Client: How can an antibody cover a patch where exposed hydrophobic side chains and polar backbone sit among both acidic and basic residues? That is the problem on my target, a putative bacterial endonuclease.

The target sequence: MFTVYVLHCPSYNKIYIGFTSDLESRLKSHNIFASKGWTIKFRPWVLIYTEEYTSKAEAMKREKNFKGAKGRAEIWNMIKLRKDN

The starting Fv: VH: DVQLQESGPSLVKPSQTLSLTCSVTGDSIQGIMWSWIRKFPGNRLEYMGYVSPGGSARYNPSLKSRISITRDTSKNQYYLDLNSVTTEDTATYYCANYDLDYWGQGTLVTVSA VL: DIVLTQSPATLSVTPGNSVSLSCRASQSVDIYLHWYQQKSHESPRLLIKYDSQSVSGIPSRFSGSGSGTDFTLSINSVETEDFGMYFCQQSARLIKTFGGGTKLEIK

Backbone model:
């Protein structure tokens, strides 16, 4: 089972798009354990979207689609709909 | 402002399926992950699980395969189904967003013969 | 699973005094611990997020501290509207857990 996921950092208004076979471990890496990489600069990350696939190839295709201009526009629309009080 | 309202039966018999609806008003739910939480007699809170706008869900292992959380974005609603209930499932049920900063009013569901 | 243990179970206080409520996690939750208040017949209300971050509309007499496994909610000069239940909650995992609660009651 593969998960395509989207994170939002409200403080810096950044998004991260990824896919993983282990969402729990990947989120702990982004938010807690990783010591390198771009995402550690913008903690904490909030999980805002997931989709699940049985095929790695389908998950990779979906992640690539999300990273395109249309996909990112969809994500930013989700963020607008998500109230930040 | 966003408002959440739980609805469904207040009494369910053992072995039946408990089915609840969360209706969201004041904004669209299409971009939000949504949760169900319950509070047992004696003030113990249990996070039951979430559903994503994409339709994927994750559940508390304590509920095993008895639970299903689904959504209908066109109706601005999401749903809880809990199968094979027992009296131990008597609780106040809340809908909330994933971050748990917006909660519904709660609905008491009693499981009794 | 991460177990959150709150103490004391009940805390009796005279209005105007200050109190501290404890939450201990069975494993580190880093800063991903949050505090809620719940009064009779109401839904839980978020007081403090991410260990110590303030929440809009919450009185400044509420503050949080700690990290990792040991967390404290402090209420300076308790007011009569503060009586009720208090819960900690962790978000270090996808499936969240709550503490057993502390009842704050008038002495």

Consultant: It has to bury the oily parts while leaving polar groups either paired or in water. The structures and binding effects here are all computed, and would need confirming by experiment. HC and LC mark the antibody's heavy and light chains, and numbering is sequential along each chain.

Client: The first trial is HC R58Y. What happens?

Consultant: The calculation disfavors it. HC R58 rests against target L23 and forms a salt bridge with target E52, whereas tyrosine only grazes target E24. Giving up both packing and charge pairing probably explains the result. The starting Fv remains the working design.

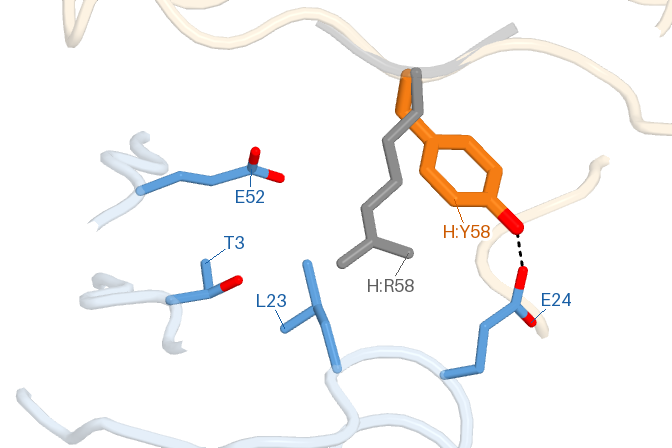
HC R58Y near target L23, E24 and E52, with the old side chain gray, the new one orange and target residues blue. Throughout, dashed lines are the polar contacts of just the one model drawn; some don't hold up in repeat predictions, and the text doesn't count them.

Client: And HC G54S together with HC R58Y?

Consultant: That pair is favored and becomes the working design. Glycine hardly reaches the target, but HC S54 lies against target Y49 and E51 and hydrogen-bonds to the backbone of target T50. HC Y50 gains a bond to that threonine as HC S56 loses its own, and HC P53 reaches target M78. Since HC R58Y alone is disfavored, the gain points to the serine, whose small polar side chain seems suited to this strand.

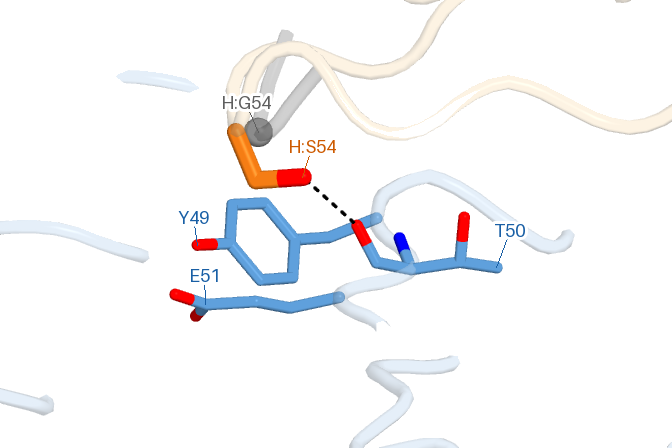
HC G54S beside target Y49, T50 and E51.

Client: What about HC G31E with HC S54R?

Consultant: Strongly disfavored. HC E31 gains contact with target M78 and L81, and HC R54 pairs with target E74. However, the arginine also approaches the positive target R62 and forfeits serine's bond to the target T50 backbone. Repulsion and a poorer fit are plausible causes, though the two swaps cannot be separated.

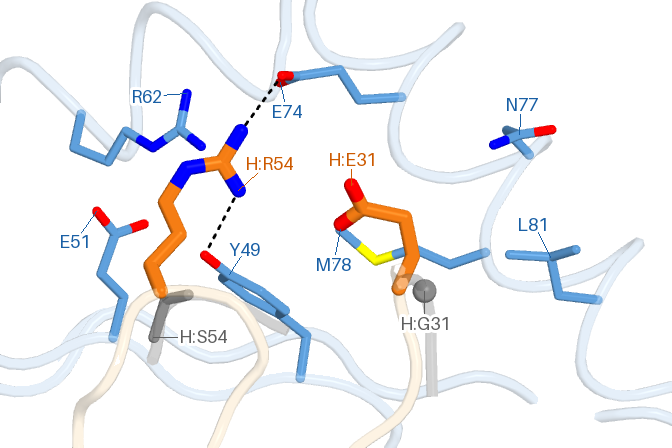
HC S54R and HC G31E with target E51, R62, E74, M78 and L81.

Client: How does HC Q30R with HC S54G fare?

Consultant: It is disfavored. HC position 30 has no lasting target contact with either side chain. Glycine at HC 54 gives up the serine's packing and hydrogen bond, and HC S56 again replaces HC Y50 in bonding to target T50. Losing the serine is the likelier cause.

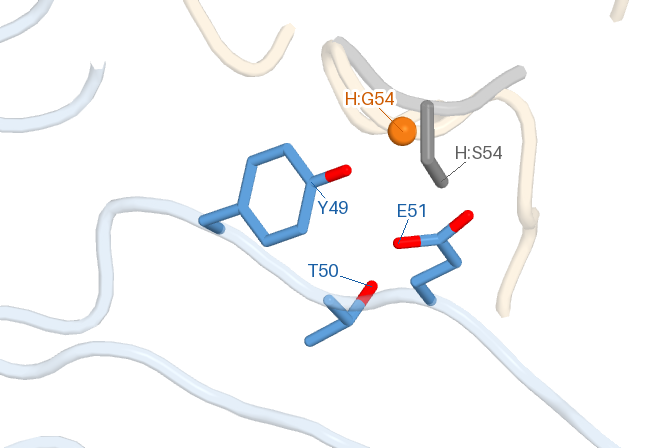
HC S54G next to target Y49, T50 and E51.

Client: Suppose the swap is HC Y58K.

Consultant: The calculation favors keeping tyrosine. It only brushes target E24, but lysine finds no stable partner at all, so a positive charge does not by itself restore the original salt bridge. The cost may be indirect, since HC Y50 lets go of target T50 and HC P53 of target M78.

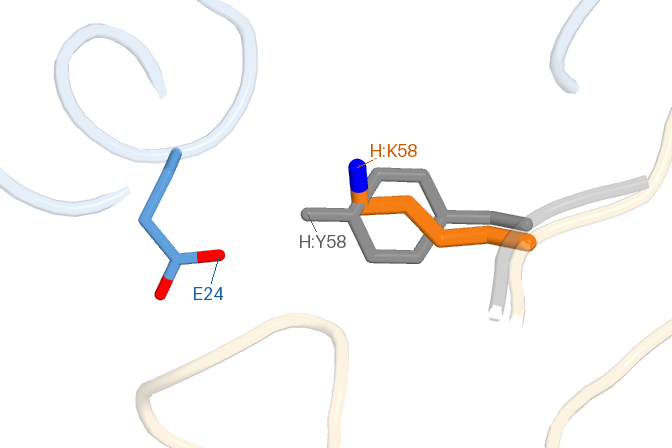
HC Y58K near target E24.

Client: What does HC P53F do?

Consultant: It is heavily disfavored. Proline touches target Y49 and M78, while phenylalanine keeps only the first, and HC Y50 loses its hold on target T50. Proline's compact ring restricts the backbone, so it may set a loop shape that its neighbors depend on.

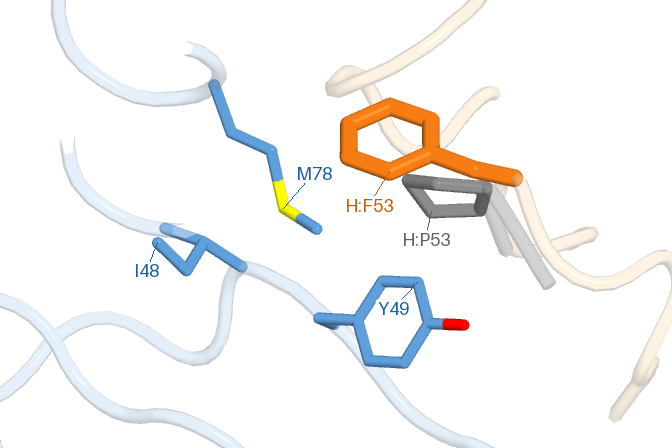
HC P53F with target I48, Y49 and M78.

Client: On the other chain, what about LC V29F?

Consultant: The calculation has no real preference, so the working design keeps valine. Both side chains merely skim target I32, and the larger ring finds nothing more to grip.

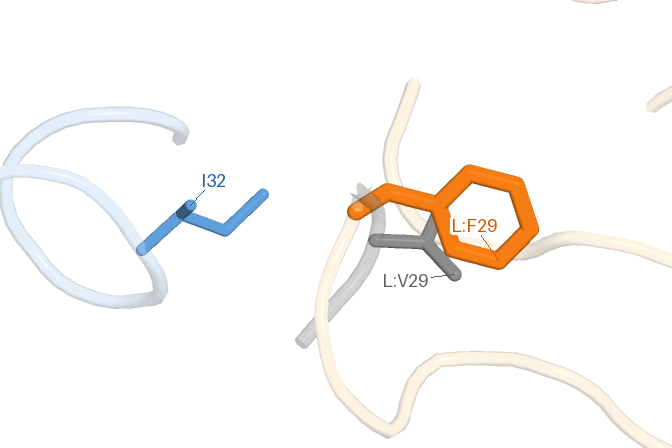
LC V29F near target I32.

Client: And HC D99E combined with LC D30Q?

Consultant: Essentially neutral, and neither is carried forward. The longer HC E99 preserves the salt bridge to target R82 and adds contact with target V46. LC position 30 stays peripheral, brushing target N31 either way. The main chemistry is conserved, which may be why little changes.

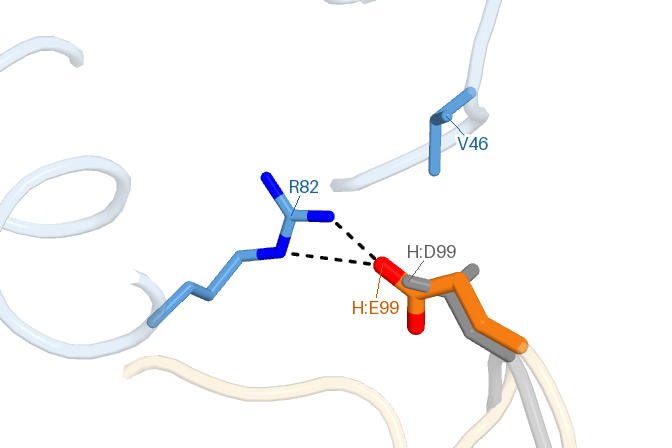
HC D99E beside target V46 and R82.

Client: What comes of HC P53Y with HC D99Q?

Consultant: This trial is strongly disfavored. The model cannot place the antibody reliably, so there are no new contacts to interpret. The swaps remove the proline that meets target Y49 and M78 and the charge that pairs with target R82. Either loss could matter.

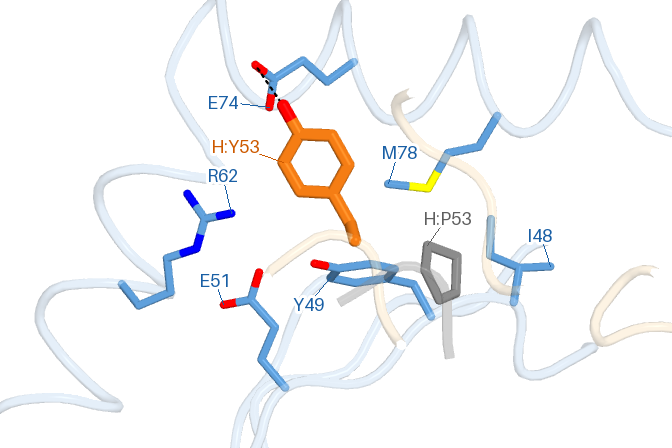
HC P53Y with target Y49, E51, E74 and M78.

Client: How about HC S54G with LC D51A?

Consultant: Disfavored by a wide margin. Glycine again surrenders the serine's hold on target Y49, T50 and E51, and HC Y50 and HC P53 lose contacts too. LC position 51 makes no consistent target contact before or after, so the contacts do not readily explain why this pair fares so much worse.

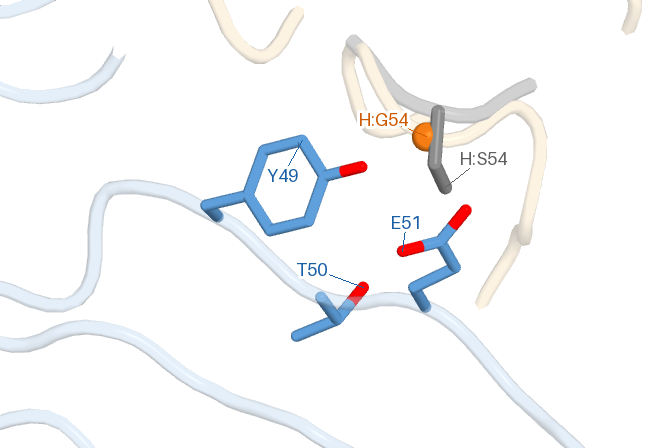
HC S54G alongside target Y49, T50 and E51.

Client: What is the outcome for LC R93S?

Consultant: The calculation favors it, and it joins the working design. Arginine lies against target K28, bringing two positive charges together. Serine keeps the contact without the charge, and neighboring LC A92 settles against target I32. Relief of repulsion is the natural reading.

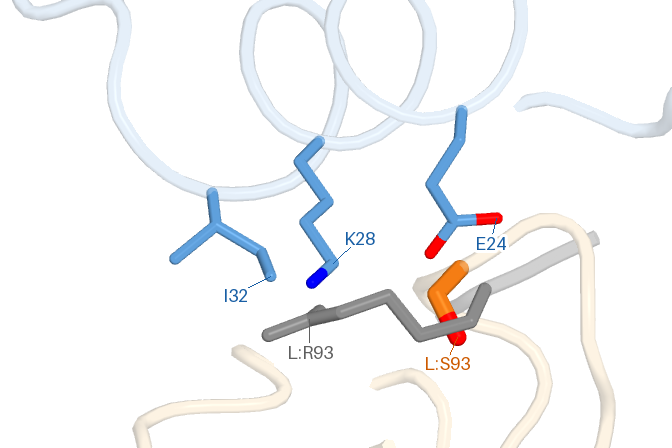
LC R93S near target E24, K28 and I32.

Client: And LC A92N with LC L94V?

Consultant: That combination is disfavored. LC N92 still touches target I32 but lacks the hydrogen bond from alanine's backbone to target N31. LC V94 keeps its backbone bond to target E24 while trading target L27 for L47. The salt bridge from LC D30 to target R43 also goes. Neither swap can be blamed alone.

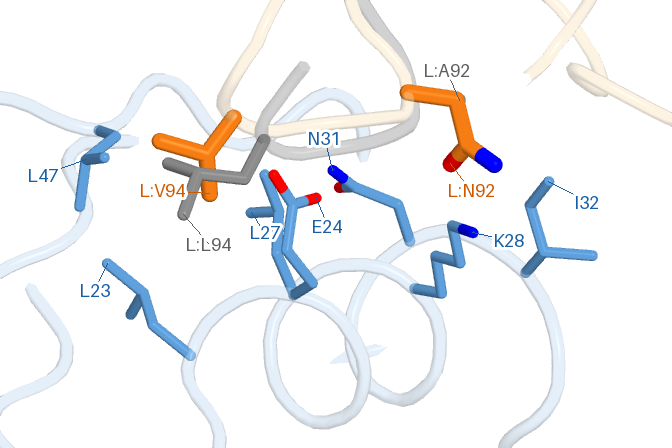
LC L94V and LC A92N among target L23, E24, L27, N31, I32 and L47.

Client: What if HC G31Y comes with LC S93R?

Consultant: The working design is favored over it. HC Y31 rests on target M78 and L81, filling out glycine's faint contact, but LC R93 puts a positive charge back beside target K28. HC Y50 and HC S56 also lose contacts along the target strand. Renewed repulsion fits the result, although the tyrosine's own effect is unknown.

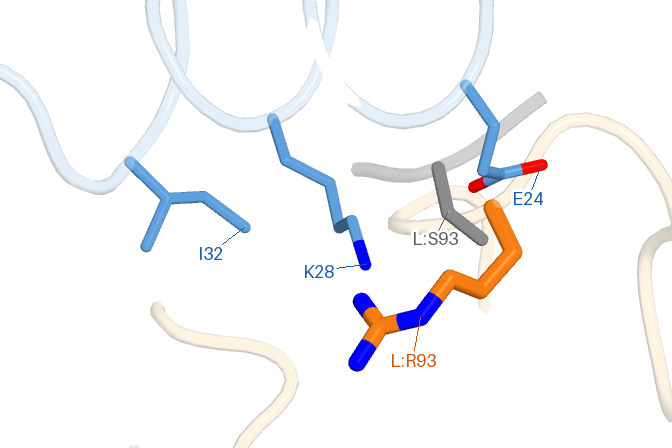
LC S93R with target E24, K28 and I32.

Client: How does HC P53F do on the present working design?

Consultant: It is disfavored here too. Phenylalanine loses target M78 and scarcely reaches target Y49, while HC Y50 again drops its hydrogen bond to target T50. Seeing this in two backgrounds strengthens the case for proline.

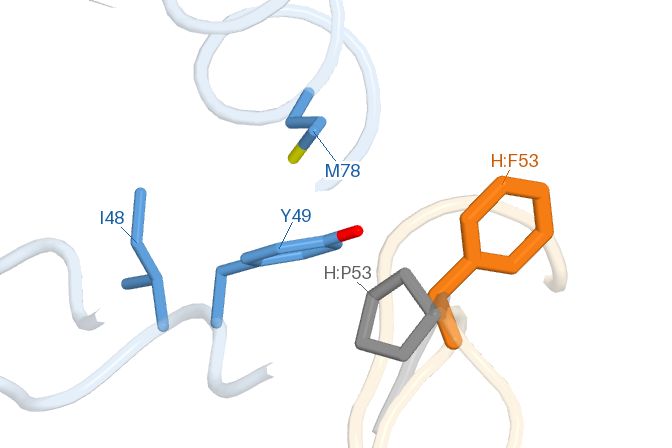
HC P53F beside target I48, Y49 and M78.

Client: What about LC L94F?

Consultant: The calculation disfavors it. Phenylalanine meets target L23, E24 and L27 just as leucine does, but its backbone no longer hydrogen-bonds to target E24. Several other LC contacts rearrange, suggesting that the bulkier ring shifts how this chain sits.

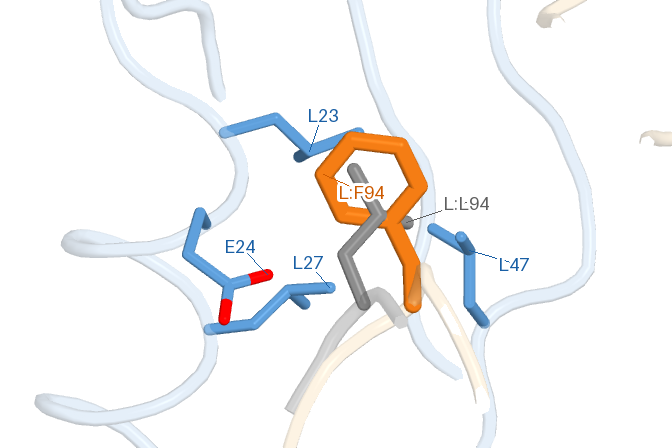
LC L94F near target L23, E24, L27 and L47.

Client: And LC Y32T together with LC L94V?

Consultant: Favored, so both enter the working design. LC V94 retains leucine's contacts with target L23, E24 and L27, including the backbone bond, and adds target L47. HC Y58 now reaches target L23. Meanwhile, LC T32 abandons tyrosine's contacts with target N31, P44 and W45. Smaller side chains may let the antibody seat better on the leucine patch, but valine also appears in a disfavored pair, so the credit belongs to the combination.

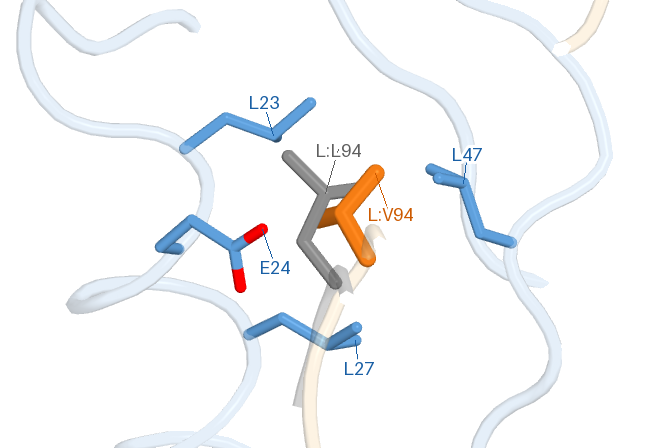
LC L94V with target L23, E24, L27 and L47.

Client: Which design is best overall?

Consultant: The one carrying HC G54S, HC R58Y, LC Y32T, LC R93S and LC L94V. The calculation strongly favors it over the start, and its interface is predicted with confidence.

Its sequence: VH: DVQLQESGPSLVKPSQTLSLTCSVTGDSIQGIMWSWIRKFPGNRLEYMGYVSPSGSAYYNPSLKSRISITRDTSKNQYYLDLNSVTTEDTATYYCANYDLDYWGQGTLVTVSA VL: DIVLTQSPATLSVTPGNSVSLSCRASQSVDITLHWYQQKSHESPRLLIKYDSQSVSGIPSRFSGSGSGTDFTLSINSVETEDFGMYFCQQSASVIKTFGGGTKLEIK

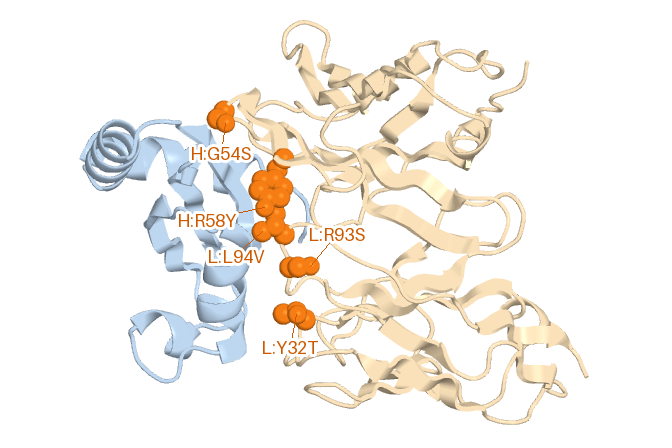
The whole final complex, with the target pale blue, the binder pale orange and side chains that differ from the start as orange spheres.

Client: So what does this target want from a binder?

Consultant: Along the target strand from Y49 to E52, the predictions favor a close-fitting loop of hydrogen-bonding residues: HC Y50, S52, S54 and S56, around HC P53. The evidence is clearest for serine at HC 54 and proline at HC 53.

The hydrophobic surface is covered by HC M33 on target L47, I48 and Y49, and by HC Y98 on target L47, though neither is varied. At LC 94, the favored designs have a modest aliphatic side chain that meets target L23 and L27 while its backbone bonds to target E24. Either acid at HC 99 pairs with target R82, and neutral serine is preferred to arginine at LC 93, near target K28.

The predictions argue against aromatic rings at HC 53 or LC 94, lysine at HC 58 and, from paired swaps, glycine or arginine at HC 54. In general, they disfavor added bulk that costs an existing hydrogen bond, and positive charge placed beside the target's own.